# Side-chain recognition between a minibinder and an ABM domain

The target is an ABM domain-containing protein from Alphaproteobacteria.

Target sequence: MALVLPDLPPPATGEHTPYCIIAKHRAAPGQGEALVTRMLEDLEATRSETGCLQFHIHRDRSDPDLIVIYEVWRSVDAVKSHFSEAYVQRFVVDGGELEPGDMETQWLEMLSPYASGRDPR

Starting minibinder: MSKYEEFDELYEEVKRFVEEVIREFGEEAGLFFMVIPLKPGEAEEFGGRYFIVVYLLPDNSTVGMTAEEFREHREEVKELLLRLLEEIKRAQ

All structures and outcomes here come from computation, and no affinity has been measured.

## 1. p.Phe32Tyr

Phe32, on the binder's first strand, rests against target Asp77, Lys80 and Ser81. With tyrosine there, computed binding goes up. The ring keeps those neighbors and reaches target Ser84, while a new hydrogen bond to Asp77 probably explains the gain. This variant becomes the parent, the design on which further substitutions are made.

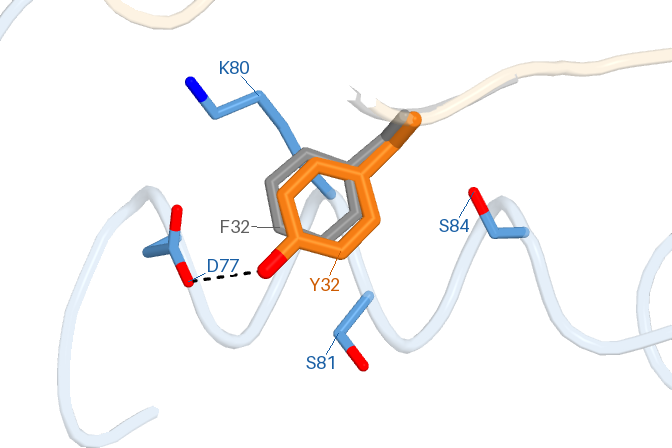
p.Phe32Tyr, with the old side chain gray, the new one orange, and target Asp77, Lys80, Ser81 and Ser84 blue. Each close-up shows one of several predicted models, with close polar atoms joined by dashes; the description keeps to bonds found in a majority of the models.

## 2. p.Tyr32Phe/p.Gly41Glu/p.Glu45Lys

Binder Tyr32 hydrogen-bonds to target Asp77, Gly41 has no lasting partner, and Glu45 grazes target Met1. The triple variant is expected to be a weaker binder and is dropped. Neither new charged residue engages the target, so the missing tyrosine hydroxyl is the likeliest cause, consistent with variant 1.

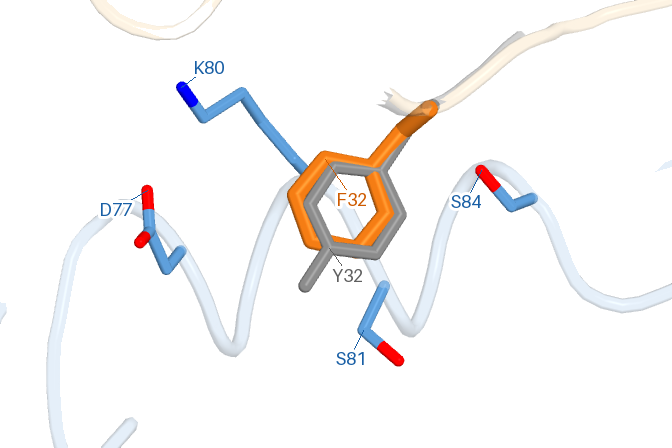
p.Tyr32Phe beside target Asp77, Lys80, Ser81 and Ser84.

## 3. p.Asp8Glu

In the binder's first helix, Asp8 forms a salt bridge with target Arg90. Lengthening it to glutamate is predicted to stabilize the complex, and the substitution is kept. The same bridge remains, so the contacts alone do not explain the gain. The extra methylene may let the charges meet more comfortably.

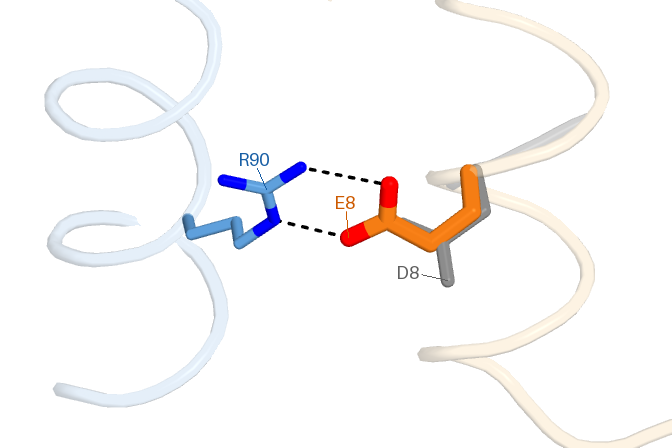
p.Asp8Glu opposite target Arg90.

## 4. p.Pro37Val

Pro37, on the binder's first strand, lies against target Val92. Valine is predicted to be strongly deleterious, so proline stays. The variant cannot be placed reliably on the target. Both residues are nonpolar, which suggests that proline's ring shape or backbone restraint is what matters.

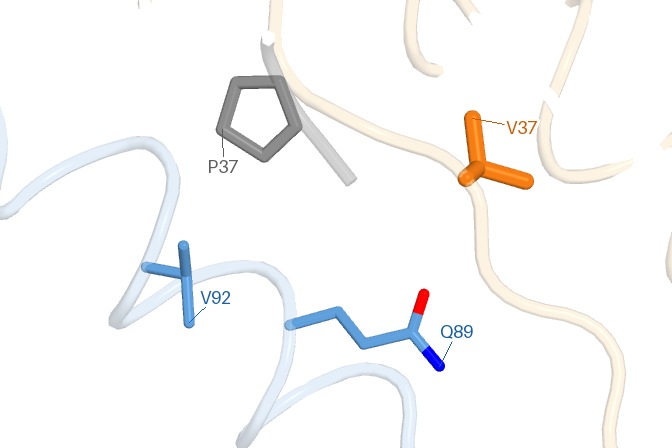
p.Pro37Val laid onto the parent's pose, near target Gln89 and Val92.

## 5. p.Tyr32Lys

Lysine replaces the binder tyrosine that spans target Asp77, Lys80, Ser81 and Ser84. The modelled interaction gets much weaker, and the parent stands. Lys32 retains only Ser84, the binder shifts, and its Tyr11 loses its hydrogen bonds to the target backbone. Although lysine could in principle pair with Asp77, a flexible chain seems a poor replacement for the broad ring.

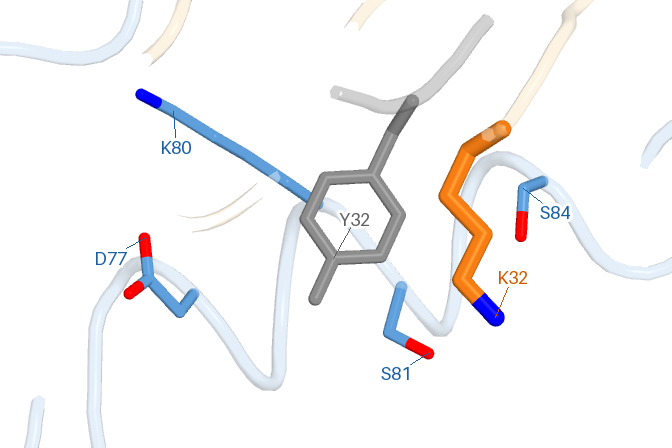
p.Tyr32Lys with target Asp77, Lys80, Ser81 and Ser84.

## 6. p.Phe7Glu

Phe7, in the binder's first helix, touches target Gln89, Arg90 and Val93. Glutamate is predicted to be neutral and is not adopted. It still meets Gln89 and Val93 but forms no salt bridge with Arg90, which binder Tyr4 now contacts. An aromatic ring appears dispensable here.

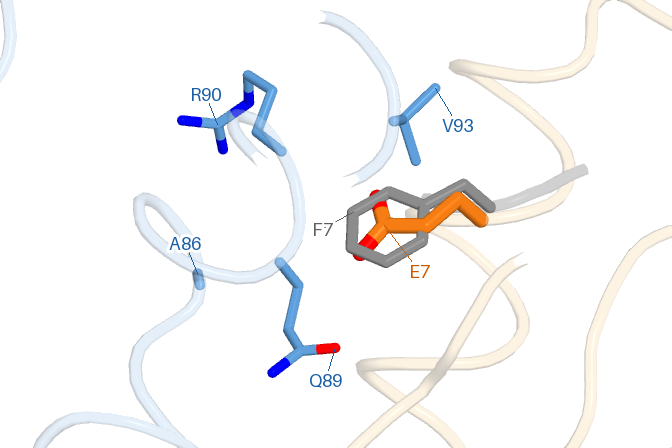
p.Phe7Glu among target Ala86, Gln89, Arg90 and Val93.

## 7. p.Tyr4Arg/p.Tyr32Lys/p.Gly64Glu

In the parent, Tyr4 leans on target Val93, Tyr32 hydrogen-bonds to target Asp77, and Gly64 brushes target Leu3. Computed binding goes down, and all three substitutions are discarded. Arg4 gains a salt bridge with target Asp94, though it sits close to the like charge of target Arg90. Glu64 remains peripheral, and Lys32 loses Asp77. Given variant 5, the lysine is the main suspect.

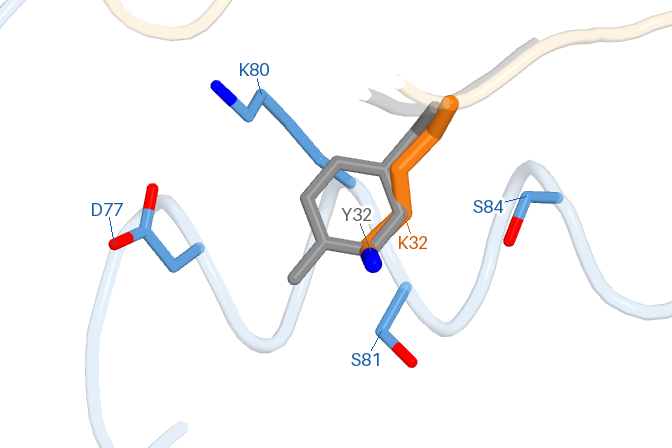
The p.Tyr32Lys component, facing target Asp77, Lys80, Ser81 and Ser84.

## 8. p.Phe7Tyr/p.Tyr32Phe/p.Gly64Glu

This variant adds a hydroxyl to binder Phe7, beside target Gln89, Arg90 and Val93, removes the one bonded to target Asp77, and places an acid near target Leu3. It is expected to be a far weaker binder and is set aside. No dependable model of the complex emerges. Phe32 is already the less favored choice, but the share of the other substitutions is unresolved.

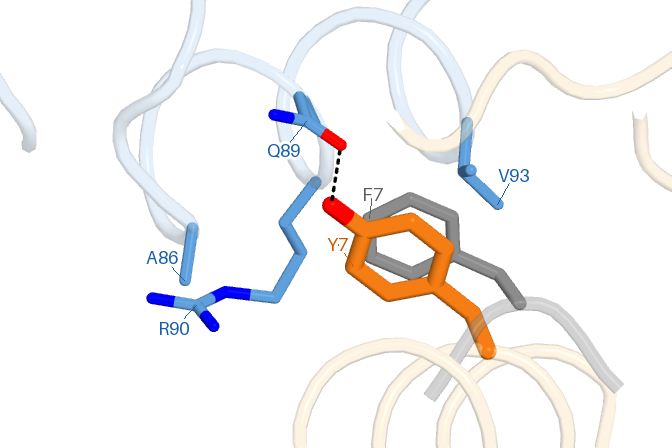
p.Phe7Tyr near target Ala86, Gln89, Arg90 and Val93.

## 9. p.Phe33Leu/p.Asn60Tyr

The backbone of binder Phe33 hydrogen-bonds to target Ser84 and Gln89. Asn60, on the binder's third strand, pairs backbones with target Leu8, touches target Pro10 and Val76, and hydrogen-bonds to target Lys80. Replacing both is predicted to destabilize the complex severely, leaving the parent in place. The binding mode becomes uncertain. Tyrosine may crowd its site, or leucine may support the first strand less well.

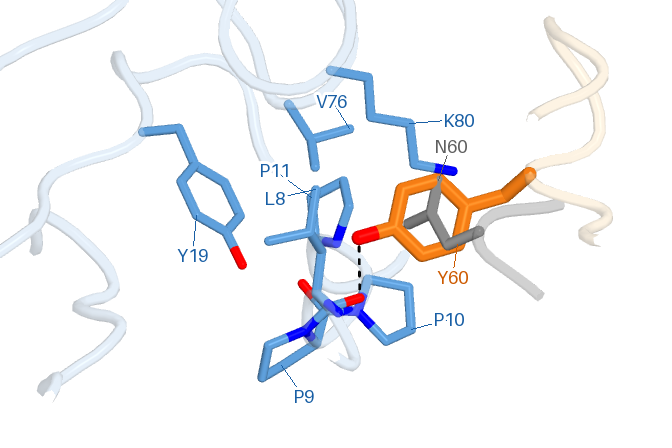
p.Asn60Tyr amid target residues including Leu8, Pro10, Val76 and Lys80.

## 10. p.Gly64Met

Gly64, on the binder's third strand, makes only glancing contact with target Leu3. Methionine leaves computed binding essentially unchanged and is not retained. It too merely skims Leu3, so its added nonpolar surface probably finds little to cover.

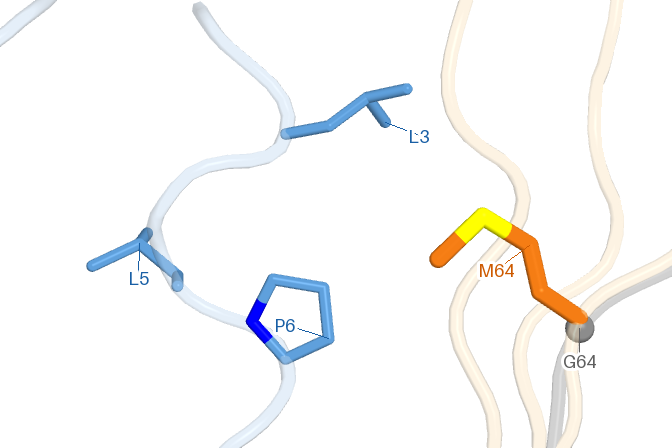
p.Gly64Met next to target Leu3, Leu5 and Pro6.

## 11. p.Lys39Arg/p.Phe46Tyr/p.Asn60Glu

Binder Lys39 forms a salt bridge with target Asp102, Phe46 contacts target Leu3, and Asn60 hydrogen-bonds to target Lys80. The modelled interaction gets stronger, making this the new parent. Arg39 preserves the bridge, and Tyr46 additionally reaches target Ala2. Glu60 keeps the backbone pairing with target Leu8 and now forms a salt bridge with Lys80. That charge pair is a plausible contributor, although no substitution is tested alone.

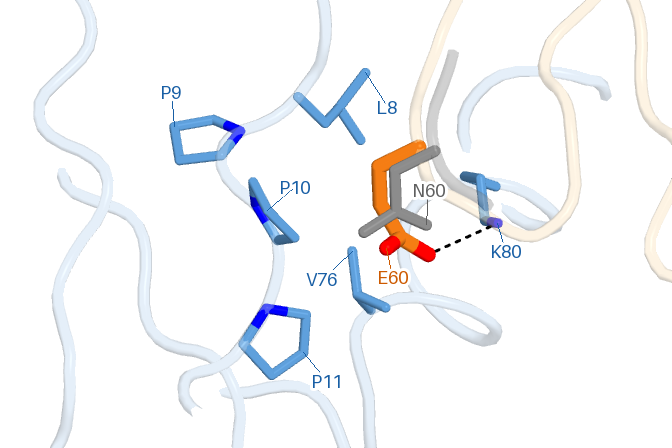
p.Asn60Glu amid target residues including Leu8, Pro10, Val76 and Lys80.

## 12. p.Leu56Ser

Leu56, on the binder's second strand, nestles against target Lys80 and Phe83. Computed binding goes down sharply with serine, which is rejected. Ser56 hardly reaches Lys80 and loses Phe83, while binder Tyr32 parts from target Asp77. A small polar group presumably leaves this hydrophobic patch unfilled and loosens neighboring contacts.

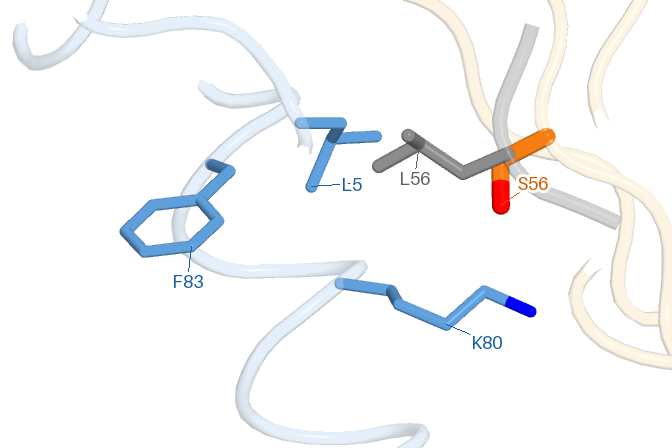
p.Leu56Ser with target Leu5, Lys80 and Phe83.

## 13. p.Pro37Ile

In the current parent, Pro37 contacts target Val92 and Val93. Isoleucine is predicted to destabilize the complex greatly and is not kept. As with valine, no trustworthy placement results. Both replacements are hydrophobic and usually suit strands, strengthening the inference that this site depends on proline's geometry.

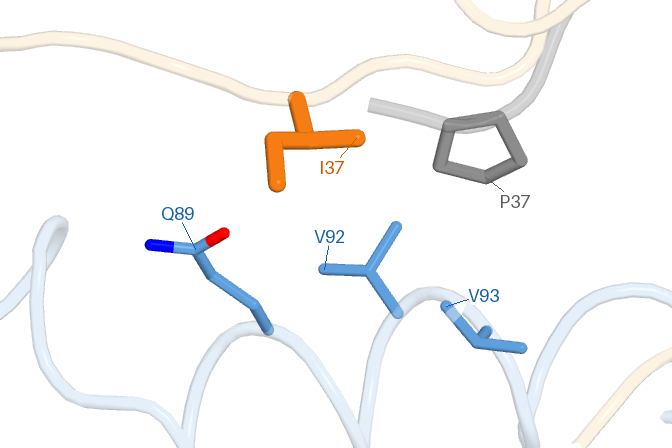
p.Pro37Ile superimposed on the parent's pose, by target Gln89, Val92 and Val93.

## 14. p.Tyr11Lys/p.Val35Ser

Binder Tyr11 hydrogen-bonds to the backbone of target Ser84 and Ala86 and lies along Glu85, Ala86 and Gln89. Binder Val35 bonds to that same Gln89 through its backbone. Together the substitutions are predicted to be highly deleterious, and neither is carried forward. The bound arrangement is too uncertain to interpret. Losing the tyrosine may remove an anchor, while serine may weaken the strand.

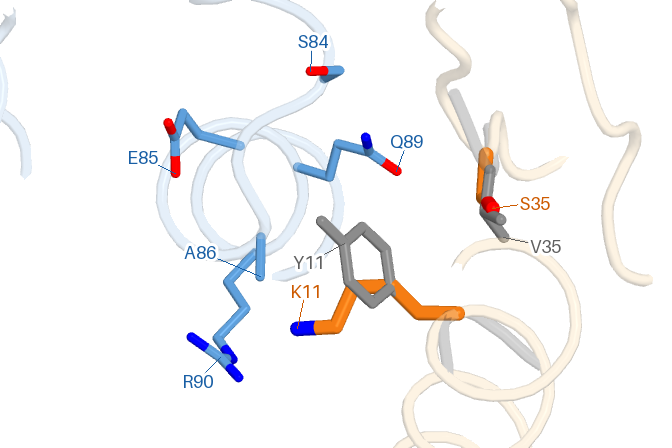
p.Tyr11Lys/p.Val35Ser laid onto the parent's pose, with target Ser84, Glu85, Ala86, Gln89 and Arg90.

## 15. p.Tyr4Arg/p.Phe7Leu

Binder Tyr4 and Phe7 both touch target Val93, with Phe7 also meeting target Gln89 and Arg90. The double variant is expected to be a stronger binder and becomes the parent. Leu7 keeps the ring's partners, while Arg4 lies against Arg90 and forms a salt bridge with target Asp94. That attraction may outweigh repulsion between the arginines, but the effects of the two substitutions cannot be separated.

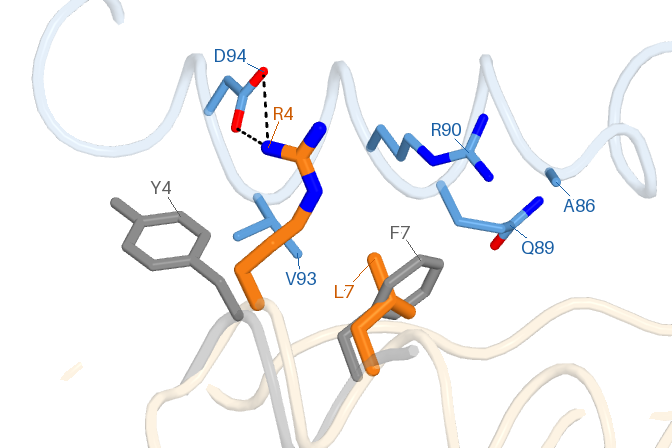
p.Tyr4Arg/p.Phe7Leu along target Ala86, Gln89, Arg90, Val93 and Asp94.

## 16. p.Tyr11Val

Valine replaces binder Tyr11, which covers target Glu85, Ala86 and Gln89 and hydrogen-bonds to the nearby backbone. The modelled interaction gets far weaker, so tyrosine remains. Val11 touches only Ala86, and binder Tyr32 also loses its hydrogen bond to target Asp77. The site appears to need tyrosine's reach, its hydroxyl, or both.

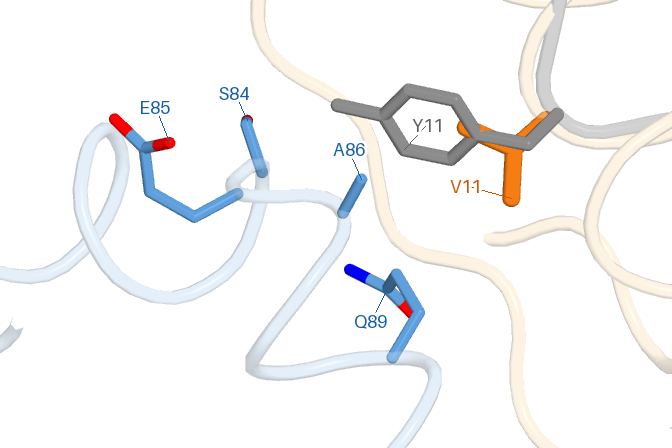
p.Tyr11Val beside target Ser84, Glu85, Ala86 and Gln89.

## What the predictions favor

Variant 15 is the best design overall, with computed binding far above that of the starting minibinder. It carries p.Tyr4Arg/p.Phe7Leu/p.Asp8Glu/p.Phe32Tyr/p.Lys39Arg/p.Phe46Tyr/p.Asn60Glu.

Final sequence: MSKREELEELYEEVKRFVEEVIREFGEEAGLYFMVIPLRPGEAEEYGGRYFIVVYLLPDESTVGMTAEEFREHREEVKELLLRLLEEIKRAQ

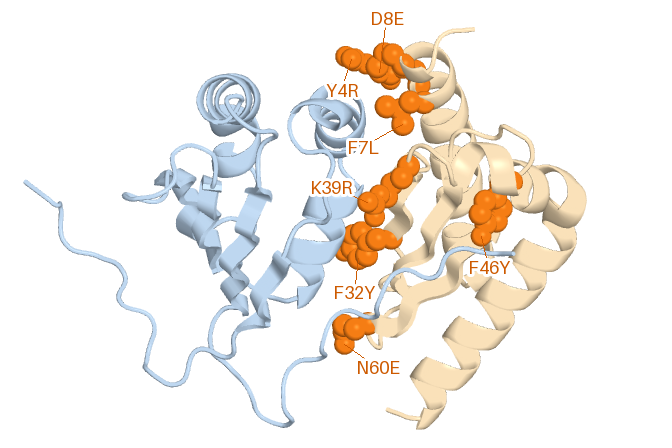
The final complex, with the target pale blue, the binder pale orange, and side chains that differ from the start as orange spheres.

The predictions favor binder tyrosines at positions 11 and 32, combining broad contact with hydrogen bonds to the target's backbone and Asp77, respectively. They also favor binder Leu56 against target Phe83, and Pro37 against target Val92 and Val93.

Complementary charges surround these anchors: binder Arg4, Glu8, Arg39 and Glu60 pair with target Asp94, Arg90, Asp102 and Lys80, in that order. Of these, only Glu8 shows a predicted benefit in isolation. Binder position 7 accepts leucine or glutamate, and methionine at 64 adds nothing evident.

The changes to avoid, by these predictions, are shrinking Tyr11 or Leu56, removing the hydroxyl or ring of Tyr32, and exchanging Pro37 for a branched hydrophobic residue.